Reading substitutions in a nanobody against a DUF4242 protein

The target is a DUF4242 domain-containing protein from Natrialbaceae: MSEPELEDFLILRDLDEPLSGETFEAAAEGSVDAVQDLKDEGVGIRWVKSDVRTQQDGAVVGTVCHFQAEDEDTLYKHADRAGLPVTRIDRHGKTLANE

The starting nanobody is: QVQLVESGGGPVEAGGSLRLSCAASGRTEEIFAMAWFRQAPGKEREFLSVLNVVFKHISIADSVKGRFTMSRDPAKITVYLQMNGLKPEDTAVYYCAAGTRPPGRNRDRPEEYDDWGQGTQVTVSS

This is the structural model for those sequences.
């Protein structure tokens, strides 16, 4: 049986209003569990990293999340189980960096 | 403590629509989840939908997706359940529930919710 190929995605998650880091972390706890539960069901998904976006005072306004997944529908399934917003999903292209 | 008051139930003909409301009062700052459940005669409570209060994310159970939608009043902790295309098998007592933890893997289990409304009866006739 062939394994599904995972594709790289960037997920923008905008919050409706800024949150303290503490409130954000408490509300986001379900993401780890959702990833593991999907893996246990045989769904191809991997959480690579998330960058937290903040205001100048440190309040959280959202994230940009890098996931590897079978398709976009998998990422919506993850978000639904984790209770996380999805503002936009894009493919993760090449990285441009200053060496 | 949180008090929950449901309203909007009643008799309705098959194919009709109803909109249920649940208003929360009391220590509402402690609410991280608000959910709708229903219980038909002789059955266990069935999960219908949940709002993640912090992220404003709504999840709907597959069994009613496309017919039921959940929404919230942005000005207060009040949630609604819009029910369309009602069928006799939708007859049940509908409950609003609130939890002090964000909805997670067990969001469909009644024991995950700390406060419950009295329920509102929905009766769908043929």
């Amino acid at each position: 049986m062939s394994e599904p190929e995972l594709e790289d995605f960037l997920i923008l998650r905008d919050l409706d209003e800024p949150l303290s880091g503490e409130t954000f972390e408490a509300a986001a706890e379900g993401s780890v569990d959702a990833v593991q539960d999907l893996k246990d069901e045989g769904v191809g998904i991997r959480w690579v990293k998330s960058d937290v976006r903040t205001q100048q005072d440190g309040a959280v306004v959202g994230t940009v999340c890098h996931f590897q997944a079978e398709d976009e529908d998998t990422l919506y399934k993850h978000a639904d189980r984790a209770g996380l917003p999805v503002t936009r999903i894009d493919r993760h292209g090449k990285t441009l960096a200053n060496e | 403590q949180v008090q929950l008051v449901e309203s909007g139930g009643g008799p309705v003909e098959a194919g009709g629509s109803l909109r249920l409301s649940c208003a929360a009062s009391g220590r509402t700052e402690e609410i991280f989840a608000m959910a709708w459940f229903r219980q038909a005669p002789g059955k266990e409570r069935e999960f219908l939908s949940v709002l993640n209060v912090v992220f404003k994310h709504i999840s709907i159970a597959d069994s009613v997706k496309g017919r039921f939608t959940m929404s919230r009043d942005p000005a207060k902790i009040t949630v609604y359940l819009q029910m369309n295309g009602l069928k006799p098998e939708d007859t049940a007592v509908y409950y609003c529930a609130a939890g002090t933890r964000p909805p997670g893997r067990n969001r469909d289990r009644p024991e995950e919710y700390d406060d419950w409304g009295q329920g509102t009866q929905v009766t769908v006739s043929s």

Residues are numbered sequentially along each chain, not by an antibody scheme. The site combines a hydrophobic patch (target Leu15, Leu19, Phe24, Ala27, Ala28, Leu84 and Pro85) with acidic surroundings (target Asp16, Glu17, Glu29, Asp33, Asp37 and Asp80). The binder's CDR2 covers the patch, while its CDR3 reaches the helices carrying Asp33 and Asp80.

The structures are predicted, and each effect reflects a computed assessment of the interface, not a measurement. Every mutant is made from the best design so far and compared with it. Substitutions always refer to the binder.

Q: What does Arg107Lys do in CDR3?

A: The predicted effect is negative. Arginine forms a salt bridge with target Asp80 and a hydrogen bond to its backbone, whereas lysine only grazes Asp80 and Arg81. The charge is unchanged, so the reach and multiple hydrogen-bond donors of arginine probably matter. Arg107 stays.

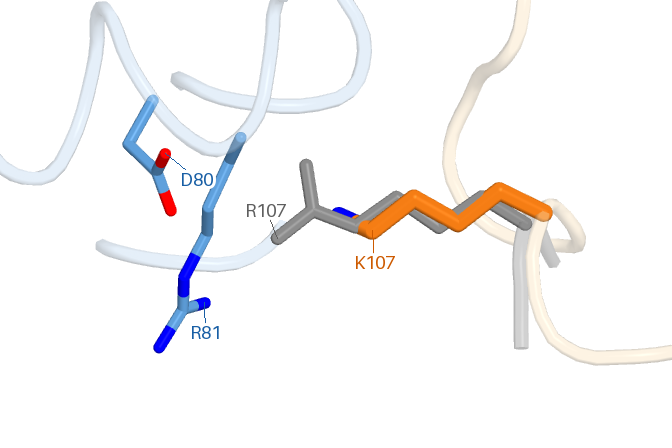
Arg107Lys beside target Asp80 and Arg81, with the old side chain gray, the new one orange and target residues blue. In every panel, a dashed line is a polar contact in that particular model; the discussion ignores those that don't recur across predictions.

Q: How do Phe55Tyr in CDR2 and Arg105Glu in CDR3 fare together?

A: Their predicted effect is strongly negative, and the mutant cannot be placed reliably on the target. Phe55 had filled the hydrophobic patch, and Arg105 had paired with target Asp33 and Asp37. A hydroxyl among hydrophobic groups or an acid facing acids could each do harm, but this pair cannot separate the two. Both are dropped.

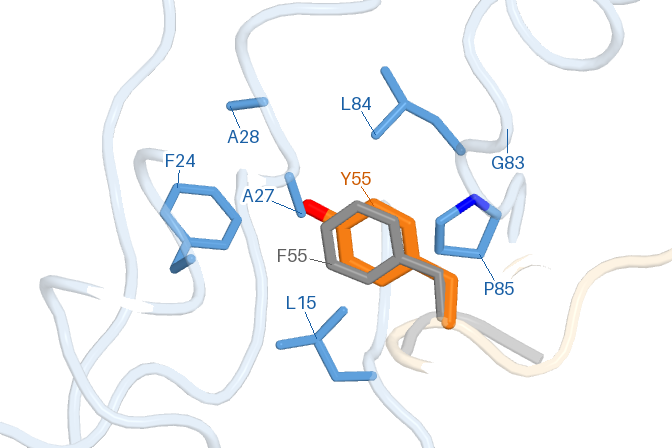
Phe55Tyr among target Leu15, Phe24, Ala27, Ala28, Leu84 and Pro85.

Q: What about Phe55Met?

A: The predicted effect is neutral. Of the broad patch that phenylalanine covers, methionine retains only target Leu15 and Ala27. Binder Val54 also leaves Ala27, and framework Arg72 loses its salt bridge to target Asp16. A flexible hydrophobic chain seems acceptable here, though the contacts do not explain why these losses cost so little. Phe55 remains.

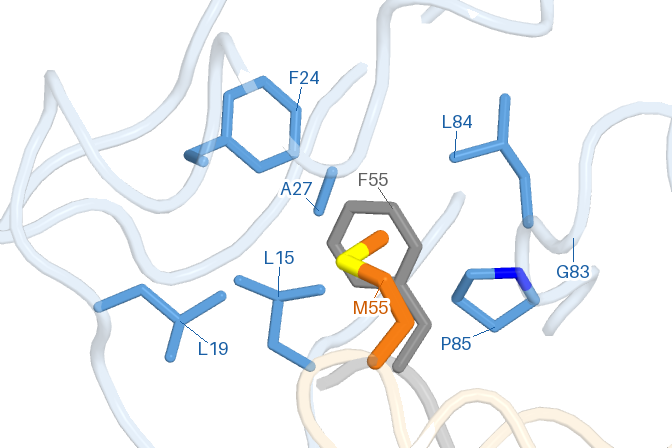
Phe55Met with target Leu15, Leu19, Phe24, Ala27, Leu84 and Pro85.

Q: What happens with Lys56Tyr in CDR2?

A: Again the predicted effect is neutral. Both side chains rest against target Asp16, and tyrosine replaces the salt bridge to Glu17 with a hydrogen bond. Binder Phe32 gains contact with target Ala26 and Ala27. A positive charge appears optional at this position, but Lys56 is retained.

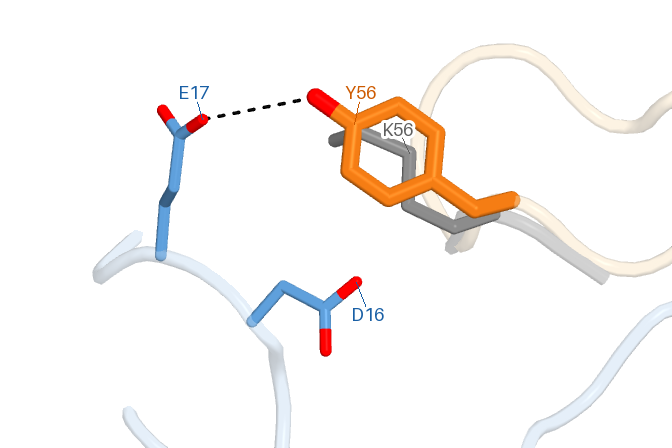
Lys56Tyr next to target Asp16 and Glu17.

Q: How does Ala33Met in CDR1 change the picture?

A: It has a strongly positive predicted effect, although neither side chain makes steady contact with the target. The changes occur elsewhere. Binder Phe32 settles against target Ala26 and Ala27, and binder Asn52 forms a hydrogen bond to the Ala27 backbone. Meanwhile, the Lys56 contact and Arg72 salt bridge with target Asp16 disappear, as does the Arg105 salt bridge to Asp33. Methionine may fill space within the nanobody and support its binding loops. This becomes the best design so far.

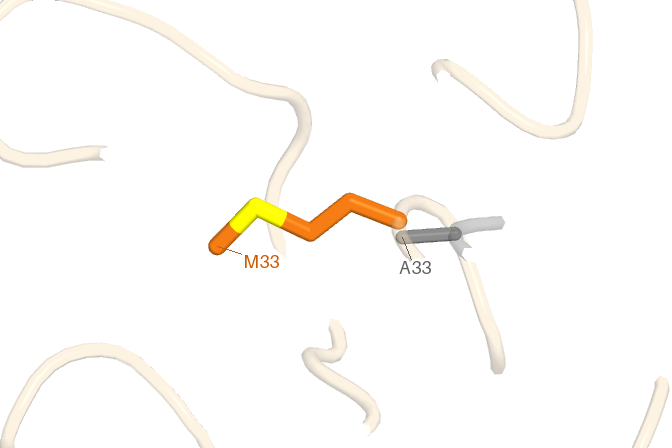
Ala33Met, with no target residue close enough to be drawn.

Q: What follows from Gly104Gln in CDR3?

A: The predicted effect is strongly negative. Glycine lies lightly against target Gly30 and Arg81, while glutamine finds no lasting partner. Binder Asn52 loses its hydrogen bonds to the backbone of target Ala27 and Gly83. New links from binder Ser59 to the Asp80 backbone and from Arg105 to Asp37 do not compensate. The loop probably needs glycine's small size or backbone freedom, and Gly104 stays.

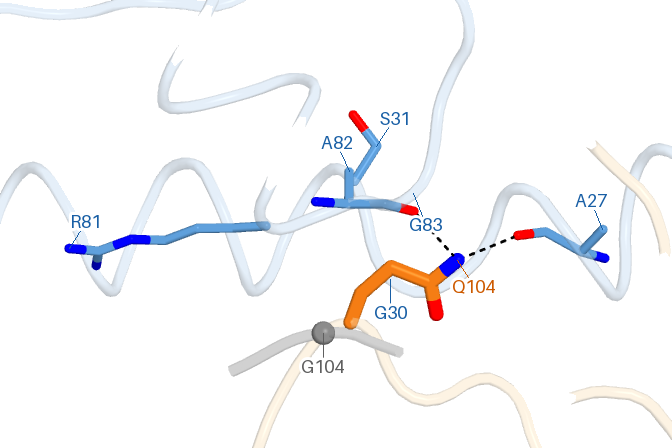
Gly104Gln near target Ala27, Gly30, Ser31, Arg81, Ala82 and Gly83.

Q: What is the result of pairing Phe32Ile in CDR1 with Ser59Met in CDR2?

A: A strongly negative effect is predicted, with no dependable binding arrangement. Phe32 had touched target Ala26 and Ala27, and Ser59 had hydrogen-bonded to Asp80. Methionine cannot replace that hydroxyl, and branched isoleucine has a different shape from a flat ring. Either could be responsible, and neither is kept.

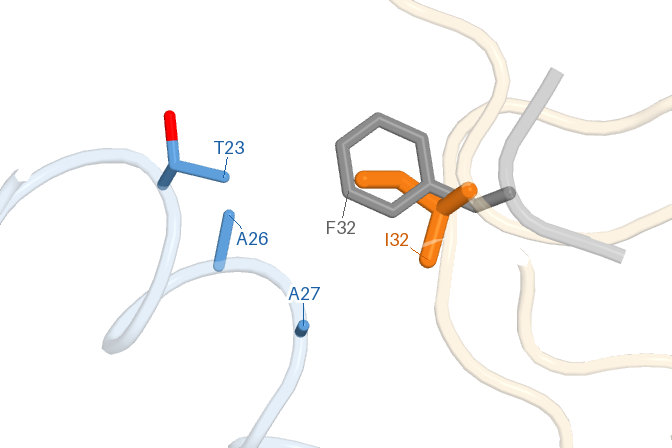
Phe32Ile beside target Thr23, Ala26 and Ala27.

Q: How does Phe55Tyr fare alongside Pro102Ser in CDR3?

A: Here too the predicted effect is strongly negative, and the complex is too uncertain to read contacts from. Pro102 had rested against target Ala27 and Glu29, and serine is both more polar and less rigid. Tyr55 has now appeared in two unfavorable pairs, which casts suspicion on its hydroxyl without isolating it. Both substitutions are discarded.

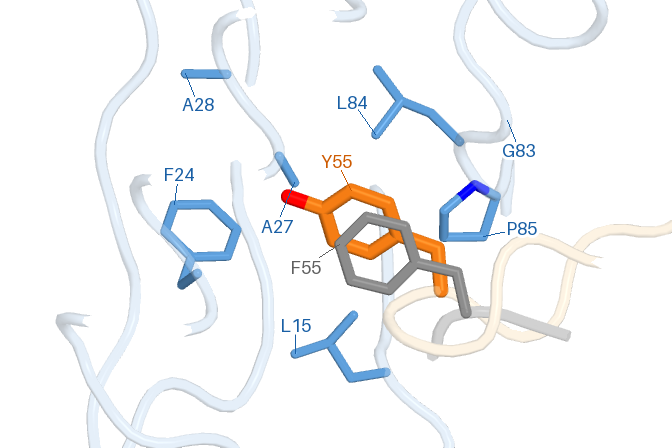
Phe55Tyr with target Leu15, Phe24, Ala27, Ala28, Gly83, Leu84 and Pro85.

Q: What does His57Met do in CDR2?

A: The predicted effect is positive. Histidine contacts target Asp80, Gly83 and Leu84, whereas methionine gives up Asp80 and extends to Pro85. Binder Asn52 also gains a hydrogen bond to the backbone of target Ala82. A flexible nonpolar chain likely suits this edge of the hydrophobic patch better than a polar ring. Met57 joins Met33 in the best design so far.

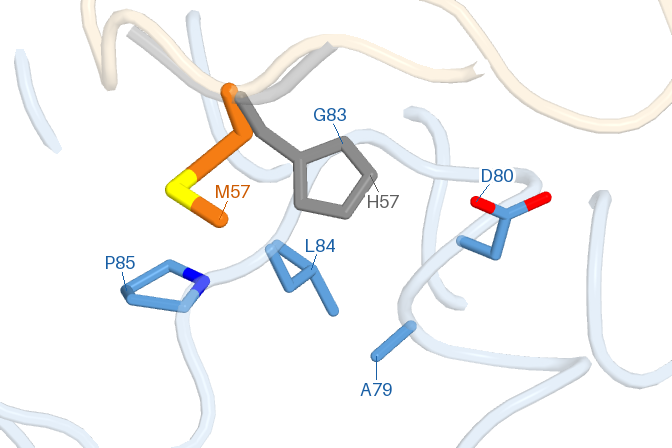
His57Met against target Ala79, Asp80, Gly83, Leu84 and Pro85.

Q: And Gly99Asp, at the base of CDR3?

A: Its predicted effect is strongly negative. Neither residue holds a contact with the target, yet binder Pro102 slides from target Ala27 to Ala26, and Asn52 loses its bonds to the Ala27 and Ala82 backbone. The added side chain may distort the loop, and its charge may be unwelcome near an acidic target. Gly99 stays.

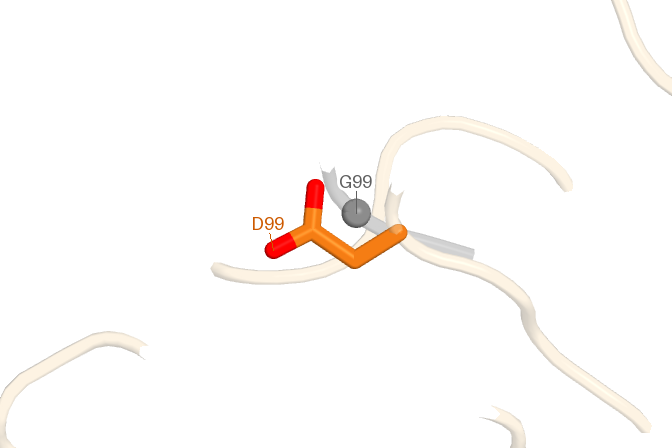
Gly99Asp, with no target residue near enough to be shown.

Q: What comes of Pro102Leu?

A: The effect is predicted to be strongly negative. Leucine keeps target Glu29 but touches Ala26 in place of Ala27. Binder Asn52 loses its hydrogen bonds to the backbone of Ala27, Ala82 and Gly83. Proline's compact, rigid ring probably lets the neighboring CDR2 seat closely, so it is retained.

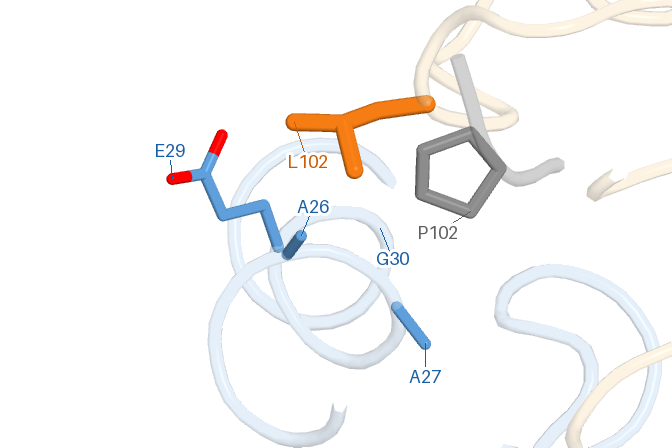
Pro102Leu beside target Ala26, Ala27, Glu29 and Gly30.

Q: How does the binder respond to Ser59Gly?

A: The predicted effect is strongly negative, and no trustworthy placement emerges. Serine both touches target Asp80 and hydrogen-bonds to it. Glycine removes that side chain and may also loosen the backbone. Since the mutant containing Met59 also lacked the hydroxyl, a small hydrogen-bond donor looks valuable here. Ser59 stays.

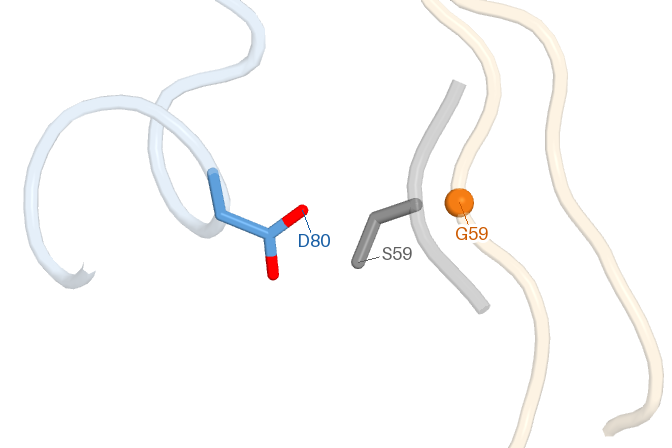
Ser59Gly next to target Asp80.

Q: What if Gly104Gln and Arg105Glu are combined?

A: Together they have a strongly negative predicted effect. In the best design so far, Gly104 makes a backbone-to-backbone hydrogen bond with target Arg81, while Arg105 lies along Asp33, Gln36 and Asp37 and pairs with Asp40. Their replacements merely brush Asp33 and Asp37, respectively. Binder Phe32 leaves Ala26 and Asn52 loses its Ala27 and Ala82 bonds, although Ser59 gains one to the Asp80 backbone. Gln104 was already damaging alone, so any repulsion from Glu105 remains unproven. Neither is adopted.

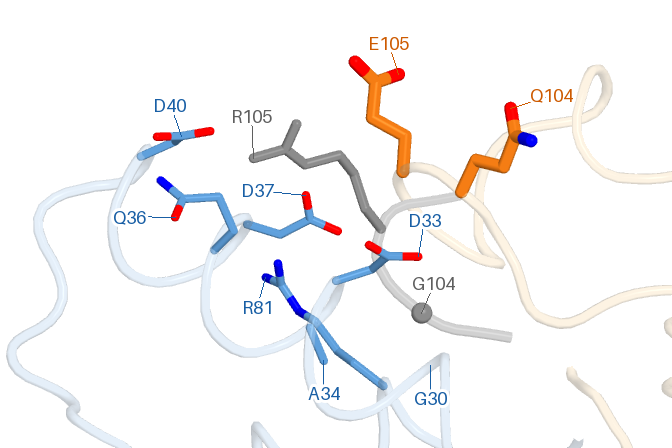
Gly104Gln and Arg105Glu near target Gly30, Asp33, Gln36, Asp37, Asp40 and Arg81.

Q: How do Phe32Leu and Arg105Gly perform as a pair?

A: The predicted effect is positive. Leucine keeps target Ala26 but releases Ala27. Glycine gives up the salt bridge to Asp40 and only skims Gly30, Asp33, Ala34 and Asp37, while binder Val54 gains contact with target Thr23. Smaller side chains may let the loops settle more comfortably, though neither substitution can be credited alone. The Arg105 salt bridge is evidently dispensable in this setting, and both changes enter the best design so far.

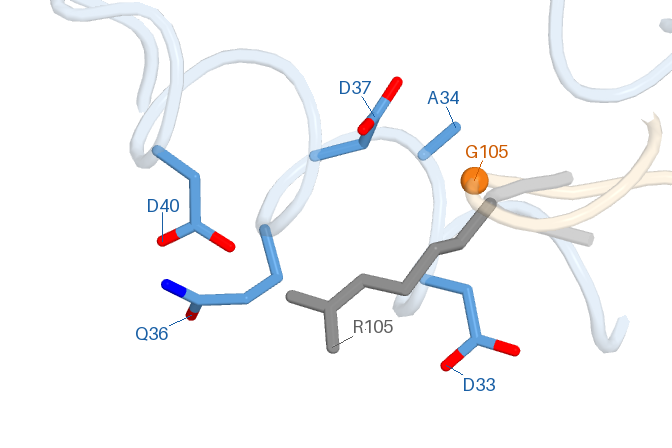
Arg105Gly facing target Asp33, Ala34, Gln36, Asp37 and Asp40.

Q: What does Arg101His do in CDR3?

A: Its predicted effect is neutral. Arginine forms a salt bridge with target Asp33, whereas the shorter, mostly uncharged histidine makes no persistent contact. This ion pair may contribute little because water competes for both partners. Arg101 remains.

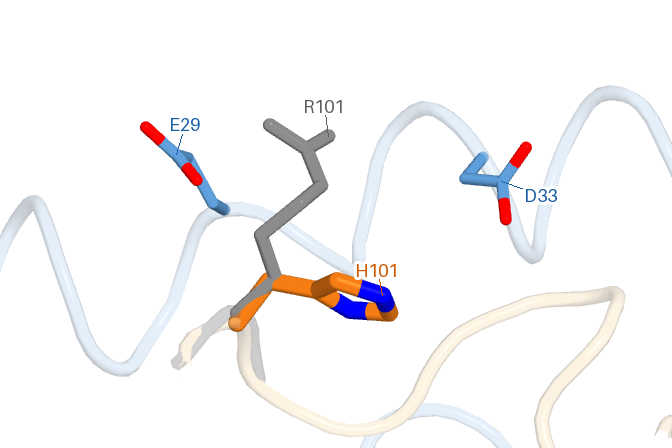
Arg101His near target Glu29 and Asp33.

Q: What happens when Val54Pro in CDR2 accompanies Pro102Ile?

A: A negative effect is predicted. Pro54 keeps target Thr23 and Ala27 but loses Leu19. Ile102 keeps Ala27 and trades Glu29 for Gly30, forming a backbone hydrogen bond that proline cannot donate. However, binder Asn52 loses its bond to target Ala82, Pro103 leaves that same residue, and Ser59 sits less snugly against Asp80. These losses may outweigh the new bond, but the cause cannot be assigned to one substitution. Both are set aside.

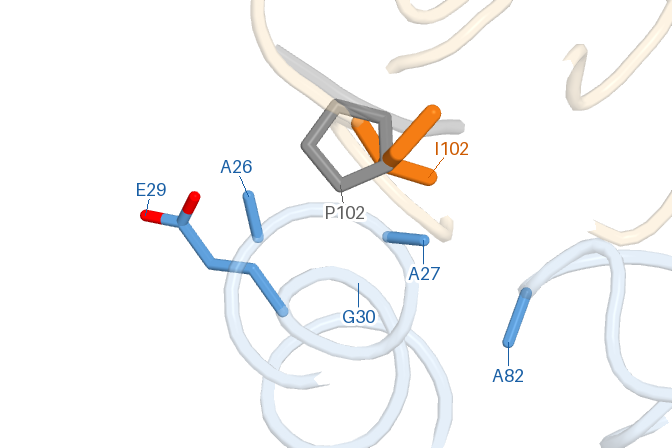
Pro102Ile with target Ala26, Ala27, Glu29, Gly30 and Ala82.

Q: And what of Pro102Tyr?

A: The predicted effect is strongly negative. Tyrosine abandons target Ala27 and Glu29 for Ala82 and Gly83. Binder Asn52 and Pro103 both lose their hold on Ala82, and Lys56 loses a salt bridge to target Asp16. The large ring seems to intrude where its neighbors sit, again suggesting that proline's shape fits best. Pro102 stays.

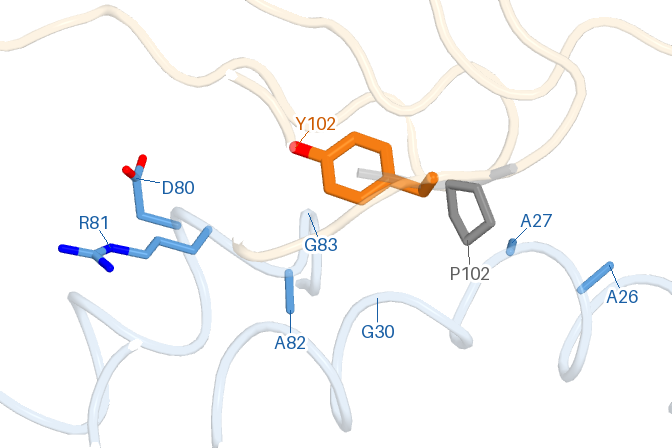
Pro102Tyr among target Ala26, Ala27, Gly30, Asp80, Arg81, Ala82 and Gly83.

The best design overall carries Phe32Leu, Ala33Met, His57Met and Arg105Gly. Its interface is confidently predicted and rates far above that of the starting nanobody. Its sequence is: QVQLVESGGGPVEAGGSLRLSCAASGRTEEILMMAWFRQAPGKEREFLSVLNVVFKMISIADSVKGRFTMSRDPAKITVYLQMNGLKPEDTAVYYCAAGTRPPGGNRDRPEEYDDWGQGTQVTVSS

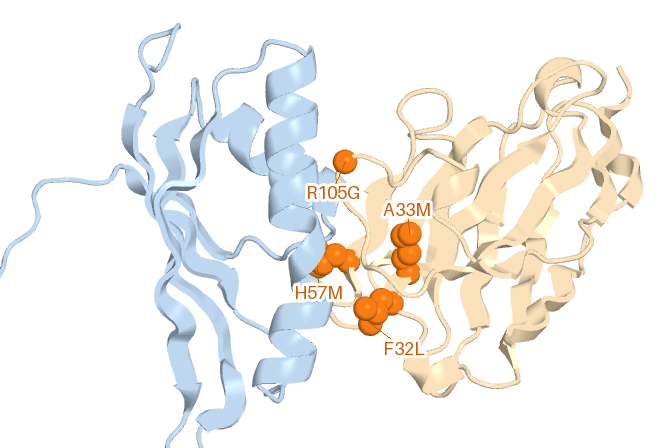
The whole final complex, with the target pale blue, the binder pale orange and side chains that differ from the start as orange spheres.

For this target, the predictions favor a hydrophobic CDR2 face, with Val54, Phe55 and Met57 covering the patch from target Leu15 and Leu19 to Leu84 and Pro85. Methionine is tolerated at position 55, while tyrosine remains suspect. Beside the patch, they favor a small hydroxyl at binder position 59 and arginine at 107, both holding target Asp80. Binder Asn52 is never substituted, but its bonds to the backbone of target Ala27, Ala82 and Gly83 are worth preserving, since some are lost in many unfavorable mutants.

The predictions also favor loop shape over added bulk in CDR3, with glycine at 99 and 104 and proline at 102. Met33 helps without steady target contact, and Leu32 and Gly105 are supported as a pair. Positive charges at binder positions 56, 101 and 105 appear optional despite the acidic surface. The changes to avoid are those that crowd CDR3 or weaken the hold on target Asp80, and new acidic side chains in that loop deserve caution.